Student: The target is a tetratricopeptide repeat protein from Chlorobiaceae: MKRNLERIIKHIEAGEYEAAHDRLMGVMKAYPEEWQLEVAFIETGIAHAMQVKGQVRRLSMGFYAQSAVWRIKDILGHPGAAECLRTLHKLVDLTATARFNSLN

The starting binder is an antibody Fv: VH: QVQLQQSGTELVMPGASVKMSCKASGYTFTRSYMHWVKQRPGQGLEWIGSIDVGNGRTSHNEKFKGKATLTVDESSSTAYMQLSSLTSEDSAVYFCSRSFLLGSASAYWGQGTSVTVSS VL: DIVLTQSPAILSVSPGERVSFSCRASQNVFHILHWYQQRTNESPRLIIKYVSFLASGIPSRFSGSGSGTDFTLSINSVESEDIADYYCQQTLGSPLTFGGGTKLELK

Co-folded model of the target and the binder:
């Protein structure tokens, strides 16, 4: 389902988080054992919720969006995606209090 | 096969503390969450809090902050919940459940630990 | 807190009938809503995750629909083994919350 994953990346990069989330739901149903899709599905939902609220957490919205992109790129076999994902999540761990307050 | 085995029934005095366990076996995700859920007799399900098994970080329902303390021993694959300053309102069945992510569904549940606080 | 309101509190149906359970959220939870079954003296059991994704081992007579704030669990032909309490749960926001439950009875 490479074509659908590439479309999801384009939606996320354009800030179209609801469209990405809805398309991810369809892909996740087709590939139920791919746990990274489930994570990306949750992350795009959170990013969209933050977008709708216009919250002071705009940086954390960008975190969830970028995390979803790198997870999907890792599934697609893009070099360095897994390392970028690990680096991003180290930064969030350094601000762990915000993590627990934001469902992550 | 994943199994969650909870510790046995507790009959305790008001004001005491109780510590219950939830042992995971059979299958382990590298990153997972253990949740604790309260159910009073004849009533619904209430989330107490969650713990990230990998790093020990917790999230609590504000109602249970100060009441429930969540810990994990990764080496034994066992999660613990301690309830303090027990009252009759704490008499309930307490379930542990395990999810892949904080935001995902709980596919695995323990059998429950019954706590009765004598009056 | 995101409040989930389930209705009705009790559903009474005959074997073979179709039944639907309602869950309404106080704010948009998108598709991050799950359904559990709990038989008397048992632990909850995951039936459906993310609104419509059937959990492993769950019969195809169970289905789910909805999005946003209005969600439905359906059983298209009730069997005696389906007698249980049913709960919805949202996991989008903290605190994680359950609905108040709907009890399914046979007539």
């Amino acid at each position: 389902m490479k074509r659908n994953l590439e479309r999801i990346i384009k939606h996320i990069e354009a800030g179209e988080y609801e469209a990405a989330h809805d398309r991810l739901m369809g892909v996740m149903k087709a590939y139920p054992e791919e746990w990274q899709l489930e994570v990306a599905f949750i992350e795009t939902g959170i990013a969209h919720a933050m977008q709708v609220k216009g919250q002071v957490r705009r940086l954390s919205m960008g975190f969830y969006a970028q995390s979803a992109v790198w997870r999907i790129k890792d599934i697609l076999g893009h070099p360095g995606a897994a390392e970028c994902l690990r680096t991003l999540h180290k930064l969030v761990d350094l601000t762990a209090t915000a993590r627990f307050n934001s469902l992550n | 096969q994943v199994q969650l085995q909870q510790s046995g029934t507790e009959l305790v005095m008001p004001g005491a503390s109780v510590k219950m366990s939830c042992k995971a076996s059979g299958y382990t995700f590298t990153r997972s969450y253990m949740h604790w859920v309260k159910q009073r007799p004849g009533q619904g399900l209430e989330w107490i809090g969650s713990i990230d098994v990998g790093n020990g970080r917790t999230s609590h329902n504000e109602k249970f902050k100060g009441k429930a303390t969540l810990t994990v021993d990764e080496s034994s694959s066992t999660a613990y919940m301690q309830l303090s300053s027990l009252t009759s309102e704490d008499s309930a069945v307490y379930f542990c459940s395990r999810s892949f992510l904080l935001g995902s569904a709980s596919a695995y549940w323990g059998q429950g630990t019954s706590v009765t606080v004598s009056s | 807190d995101i409040v989930l309101t389930q209705s009705p509190a009790i559903l009474s149906v005959s074997p073979g009938e179709r039944v639907s359970f309602s869950c309404r959220a106080s704010q948009n939870v998108f598709h991050i809503l799950h359904w559990y079954q709990q038989r008397t003296n048992e632990s909850p059991r995951l039936i459906i995750k993310y609104v419509s994704f059937l959990a492993s081992g769950i019969p195809s007579r169970f289905s789910g629909s909805g999005s946003g704030t209005d969600f439905t669990l359906s059983i298209n032909s009730v069997e005696s083994e389906d007698i249980a309490d049913y709960y919805c749960q949202q996991t989008l926001g903290s605190p994680l919350t359950f609905g108040g439950g709907t009890k399914l009875e046979l007539k």

Where do they meet?

Tutor: On the target's helices. Numbering each chain sequentially, heavy Phe100 and Leu101 cover target Trp35, Glu38, Val39 and Ile42, while heavy Arg57 pairs with target Asp93. Light Tyr50 hydrogen-bonds to target Glu38, light Phe53 lies on target Met28 and Lys29, and light Phe30 on target His48 and Ala49. All structures and outcomes here are computed, and none has been confirmed by experiment.

Student: The first step is light His31Asn + light Ser94Gly. Is that a stronger binder or a weaker one?

Tutor: A far stronger one, by prediction, and both replacements stay. In CDR-L1, Asn31 only grazes target Met25 and Phe41, where histidine rested. In CDR-L3, Gly94 gains backbone hydrogen bonds to target Leu103 and Asn104, perhaps through glycine's flexibility. Light Phe30 also gains a backbone hydrogen bond to target His21, and light Lys49 a salt bridge with target Glu38.

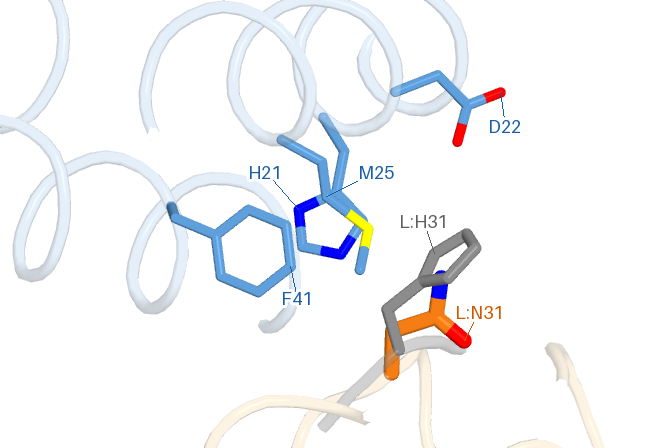
Light His31Asn, old side chain gray and new orange, is shown with target His21, Met25 and Phe41 in blue. Each close-up shows one of several predicted models, with close polar atoms joined by dashes; some don't hold up in repeat predictions, and the text doesn't count them.

Student: Suppose I claim heavy Thr58Ile + heavy Gly103Phe + light Gln27Arg beats the best design so far. Do you agree?

Tutor: I disagree; predicted binding is far worse. Heavy Phe103 in CDR-H3 reaches target Ile42, Ile46 and Phe100, where glycine offered little, and heavy Ile58 just brushes target Thr97. Light Arg27, however, puts positive charge beside target Lys53. Repulsion or excess bulk may outweigh the added packing.

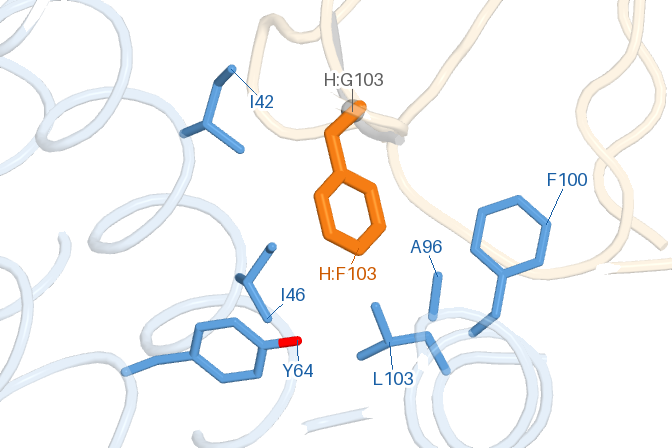
Heavy Gly103Phe is shown with target Ile42, Ile46 and Phe100.

Student: Pick a word for binding with heavy Ser59Tyr + heavy Gly103Pro: stronger or weaker?

Tutor: Neither; it is predicted to be about equal, so the pair is not kept. Both new rings meet target Phe100, where the small residues contributed little. But the pose shifts and heavy Leu101 leaves target Val39, so gains and losses may cancel.

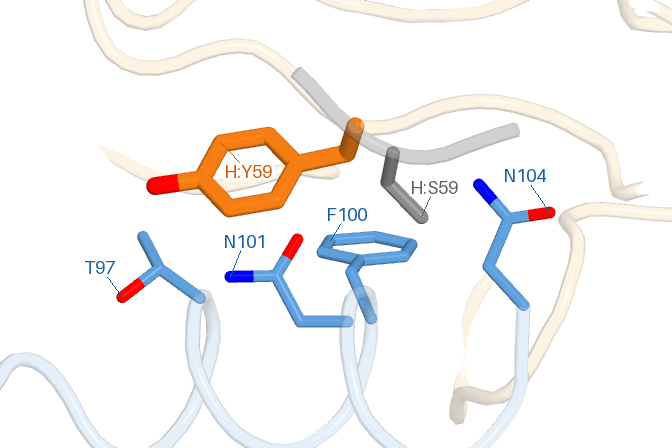
Heavy Ser59Tyr is shown with target Thr97, Phe100 and Asn101.

Student: Does heavy Phe100Tyr + heavy Gly103Pro improve the fit?

Tutor: No, modelled binding worsens. The tyrosine rests on target Trp35 as phenylalanine did, and the proline again finds target Phe100. The added hydroxyl might suit a greasy patch poorly, but the contacts don't explain the decline.

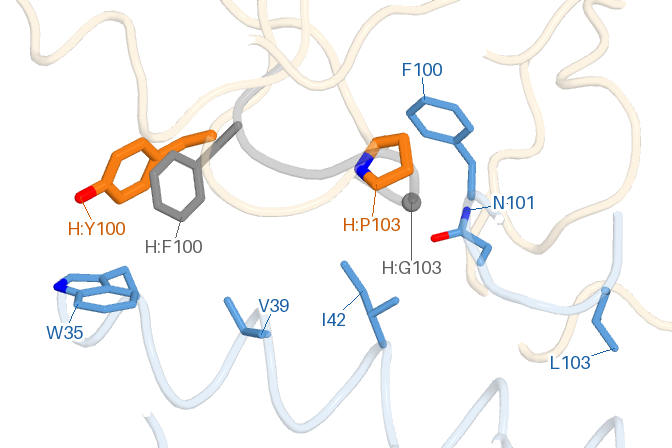
Heavy Phe100Tyr + heavy Gly103Pro is shown with target Trp35, Val39 and Phe100.

Student: Hypothetically, would heavy Gly103Pro + light Gly94Ser tighten the hold on the target or loosen it?

Tutor: Loosen it, in the prediction. The pose moves, and the proline's backbone hydrogen-bonds to target Arg99. Meanwhile light Ser94 gives up glycine's bonds to target Leu103 and Asn104, a plausible cost in this design.

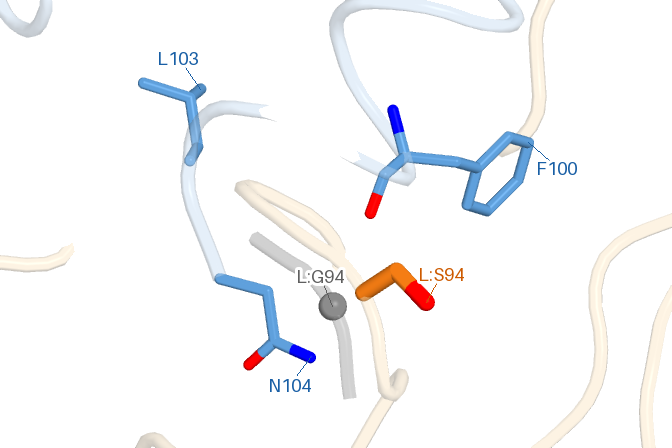
Light Gly94Ser is shown with target Phe100, Leu103 and Asn104.

Student: What does heavy Ser59Tyr + heavy Leu101Ile + light Gln27Glu do to binding?

Tutor: It strengthens predicted binding, and all three carry forward. Heavy Tyr59 in CDR-H2 covers target Ala96, Thr97 and Phe100, where serine had no lasting contact. Heavy Ile101 keeps target Val39 and adds Ile42. Light Glu27 forms a salt bridge with target Lys53, which glutamine only skimmed. That fits a charge explanation for the arginine result, though neither step isolates it.

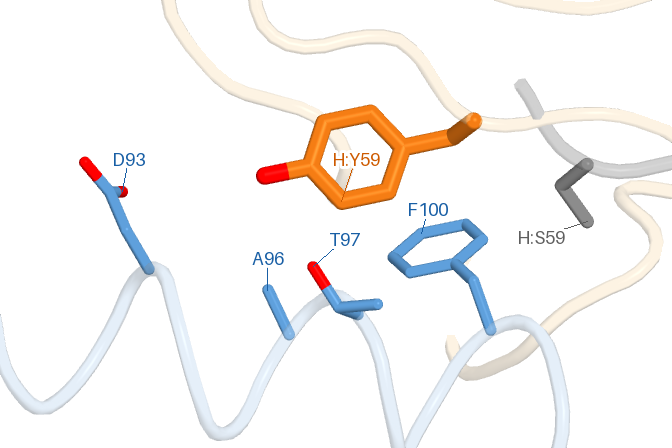
Heavy Ser59Tyr is shown with target Ala96, Thr97 and Phe100.

Student: Is heavy Tyr59Ser + light Gly94Trp stronger or weaker than the best design so far?

Tutor: Neither; it is expected to bind equivalently and is set aside. Serine loses the tyrosine's packing, while the tryptophan settles on target Asn101 in a shifted pose, possibly compensating. Light Gly94 has only faint contacts by now, so there may be little to lose there.

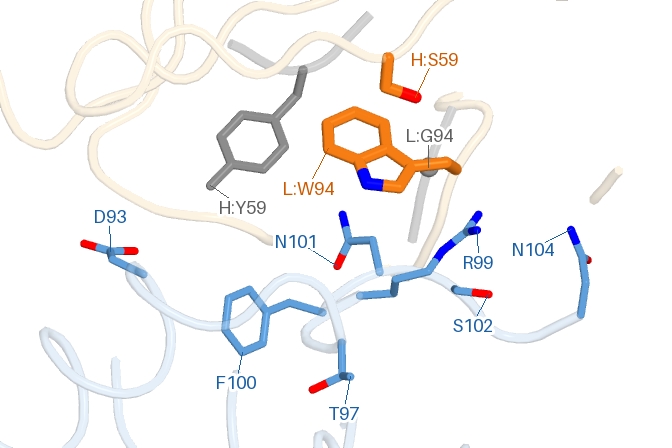
Heavy Tyr59Ser + light Gly94Trp is shown with target Thr97, Phe100 and Asn101.

Student: Say heavy Tyr59Ser + light Asn31His makes a better binder. Agree or disagree?

Tutor: Disagree; computed binding is worse. The tyrosine's packing goes again. Histidine returns to target Met25 and Phe41, but light Phe30 loses its hydrogen bond to target His21. That bond arrived alongside light Asn31, suggesting the smaller residue helps position the loop.

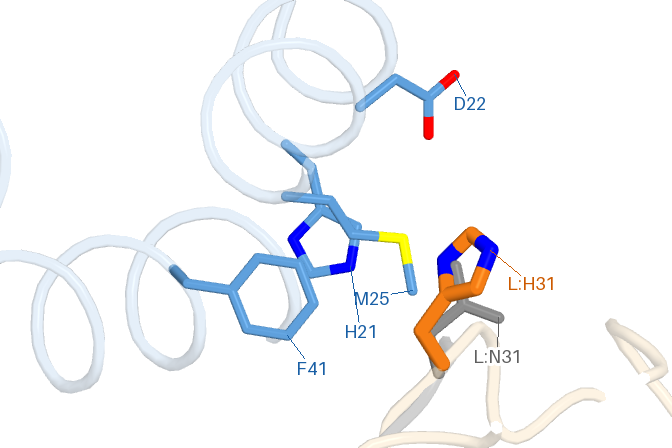
Light Asn31His is shown with target His21, Met25 and Phe41.

Student: Which word suits heavy Leu102His + light Ser52Tyr, stronger or weaker?

Tutor: Weaker, as modelled. Histidine keeps leucine's contact with target Phe100. Light Tyr52 reaches target Met25 and Lys29, where serine hardly engaged, but light Tyr50 loses target Met28. That loss, or a polar ring in nonpolar surroundings, could be responsible.

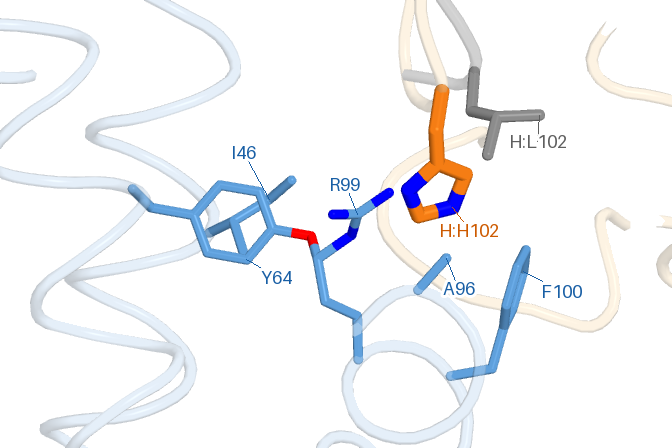
Heavy Leu102His is shown with target Ile46, Tyr64 and Phe100.

Student: Does heavy Tyr33Asp + heavy Tyr59Arg + light Gly94Asp improve complementarity?

Tutor: No, predicted binding is about unchanged, and nothing is kept. Heavy Asp33 turns a marginal contact into a salt bridge with target Arg99, but heavy Arg59 abandons the tyrosine's patch, and light Asp94 scarcely reaches target Phe100. It looks like packing traded for charge pairing.

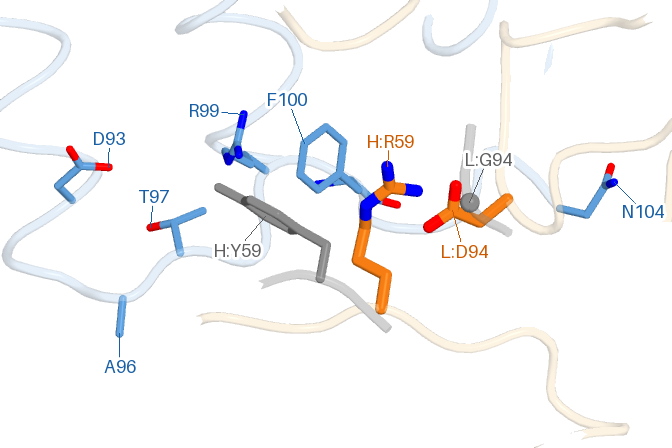
Heavy Tyr59Arg + light Gly94Asp is shown with target Ala96, Thr97 and Phe100.

Student: Would heavy Tyr33Leu + heavy Gly103Pro leave the binder worse or better?

Tutor: Better, by prediction, making this the best design so far. Both positions previously just brushed the target; now both press on target Phe100, joined by heavy Trp47 from the framework. Heavy Phe100 spreads onto target Glu38 and Val39, although heavy Ile101 loses its packing. Proline brought no net gain in earlier combinations, so its value may depend on its neighbours.

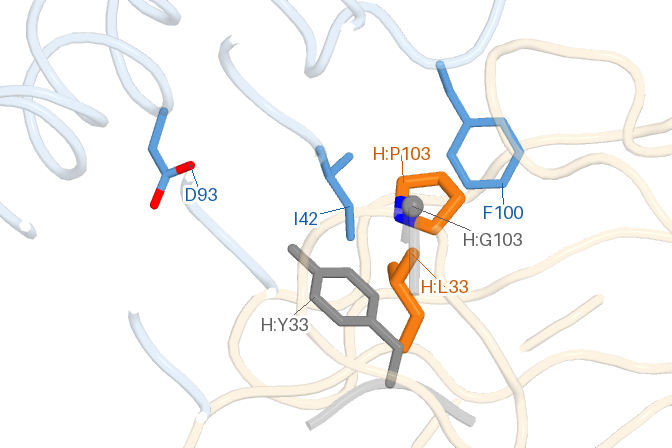
Heavy Tyr33Leu + heavy Gly103Pro is shown with target Ile42, Asp93 and Phe100.

Student: What happens to binding with heavy Leu102Ile + heavy Pro103Thr + light Glu27Trp?

Tutor: It is predicted to weaken greatly. Heavy Ile102 loses leucine's hold on target Ile42 and Glu43, and heavy Thr103 exchanges target Phe100 for Ile42. Light Trp27 lies against target Lys53 but cannot form the salt bridge. Heavy Phe100 also leaves target Trp35, so the beta-branched residues may be reshaping CDR-H3.

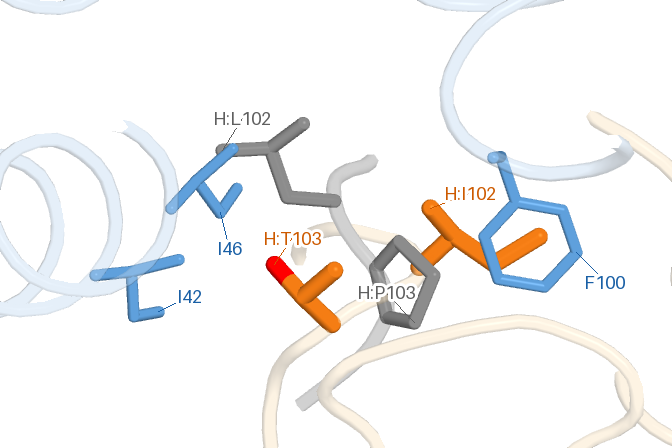
Heavy Leu102Ile + heavy Pro103Thr is shown with target Ile42, Ile46 and Phe100, the old binder overlaid on the new pose.

Student: Does heavy Tyr59Met + light Phe30Trp + light Phe53Trp give a stronger binder or a weaker one?

Tutor: A far weaker one, as computed. Methionine meets target Leu103 instead of Phe100. Light Trp30 keeps target His48 and Ala49 but loses Val52 and the bond to His21, while light Trp53 swaps target Met25 for Pro32. The larger rings may fit these helical surfaces less well.

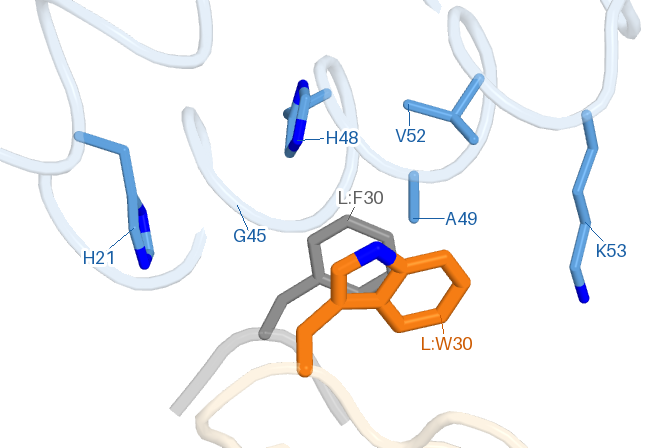
Light Phe30Trp is shown with target His21, His48, Ala49 and Val52.

Student: Would you agree that heavy Ser50Val + light Tyr50Arg binds better?

Tutor: No, it is expected to bind far worse. Valine loses serine's contact with target Phe100. Arginine gains a salt bridge with target Glu38 but loses the tyrosine's contact with target Ile42. Light Lys49 already pairs with that glutamate, so more positive charge may add little.

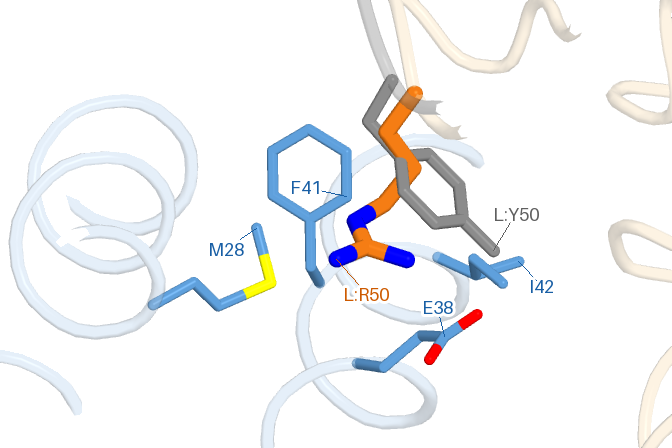
Light Tyr50Arg is shown with target Met28, Glu38, Phe41 and Ile42.

Student: Stronger or weaker for heavy Leu33Tyr + heavy Phe100Lys?

Tutor: Weaker, says the prediction. Tyrosine gives up leucine's contact with target Phe100. Lysine merely skims target Trp35, whereas the phenylalanine covered target Trp35, Glu38 and Val39. Lost nonpolar packing at either place could account for it.

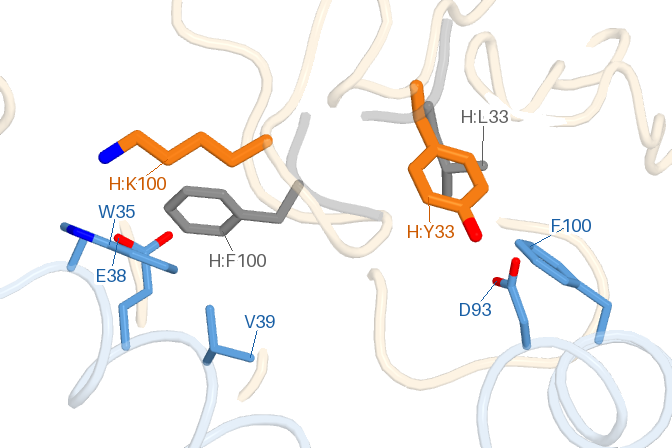
Heavy Leu33Tyr + heavy Phe100Lys is shown with target Trp35, Glu38, Val39 and Phe100.

Student: Does heavy Tyr59Ser + heavy Phe100Lys + heavy Pro103Ser improve the interface?

Tutor: No, computed binding worsens. Both serines let go of target Phe100, though heavy Ser59 finds target Thr97. Lysine retains target Trp35 but not Glu38 or Val39. These polar side chains seem to leave hydrophobic surface uncovered.

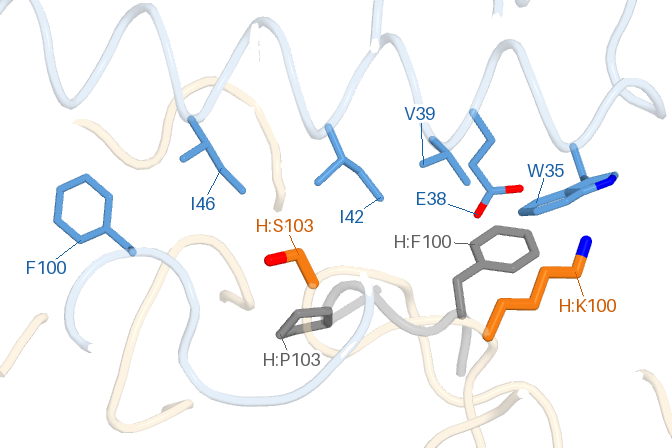
Heavy Phe100Lys + heavy Pro103Ser is shown with target Trp35, Ile42 and Phe100.

Student: How does heavy Ser104Gln + light Asn31Gly + light Tyr50Thr affect binding?

Tutor: It weakens predicted binding sharply. Light Thr50 preserves the tyrosine's contacts with target Glu38, Phe41 and Ile42, and the other replaced positions remain peripheral. However, the pose shifts and heavy Phe100 comes off target Trp35, Glu38 and Val39. The damage may be indirect, and no single replacement can be blamed.

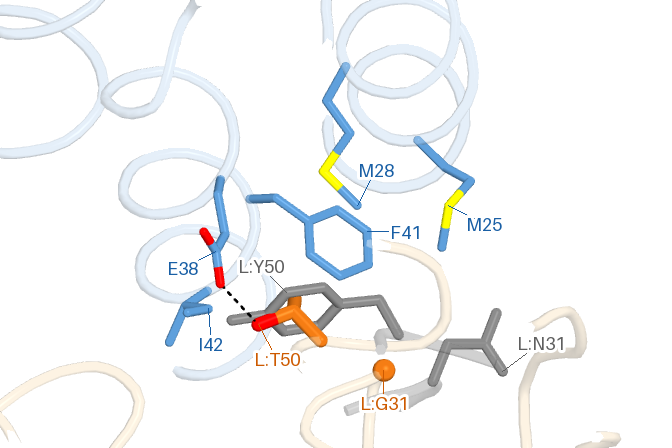
Light Asn31Gly + light Tyr50Thr is shown with target Met25, Glu38, Phe41 and Ile42.

Student: Which design is best overall?

Tutor: The one with heavy Tyr33Leu + Ser59Tyr + Leu101Ile + Gly103Pro and light Gln27Glu + His31Asn + Ser94Gly. It is predicted to bind far better than the start, with a confidently modelled interface: VH: QVQLQQSGTELVMPGASVKMSCKASGYTFTRSLMHWVKQRPGQGLEWIGSIDVGNGRTYHNEKFKGKATLTVDESSSTAYMQLSSLTSEDSAVYFCSRSFILPSASAYWGQGTSVTVSS VL: DIVLTQSPAILSVSPGERVSFSCRASENVFNILHWYQQRTNESPRLIIKYVSFLASGIPSRFSGSGSGTDFTLSINSVESEDIADYYCQQTLGGPLTFGGGTKLELK

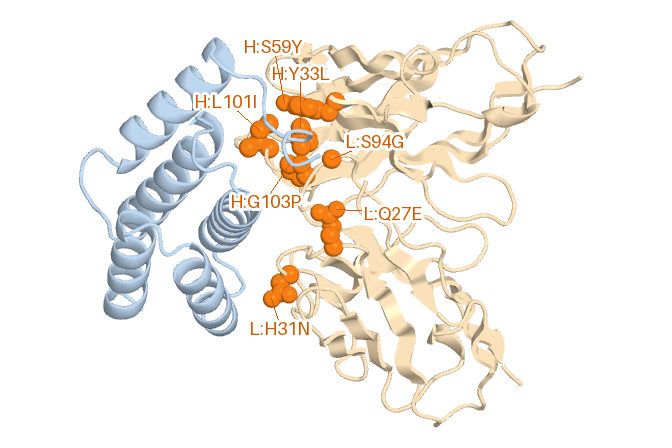
The final complex shows the target in pale blue, the binder in pale orange and the changed side chains as orange spheres.

Student: So what does this target want from a binder?

Tutor: The predictions favor enclosing target Phe100 with heavy Leu33, Trp47, Tyr59 and Pro103 and light Leu96, beside a small heavy Ser50. They favor phenylalanine at heavy 100 against target Trp35 and Val39, leucine at heavy 102 against target Ile42, and tyrosine at light 50 across target Glu38 and Phe41. Phenylalanines suit light 30 and 53, and asparagine light 31, while light 94 appears more tolerant. Complementary charges complete the site: light Glu27 with target Lys53, light Lys49 with target Glu38, and heavy Arg31 with target Asp93.

They disfavor positive charge at light 27, light 50 or heavy 100, tryptophan at light 30 and 53, and changes that pull CDR-H3 off target Trp35. Since the replacements come in groups, each preference remains an inference.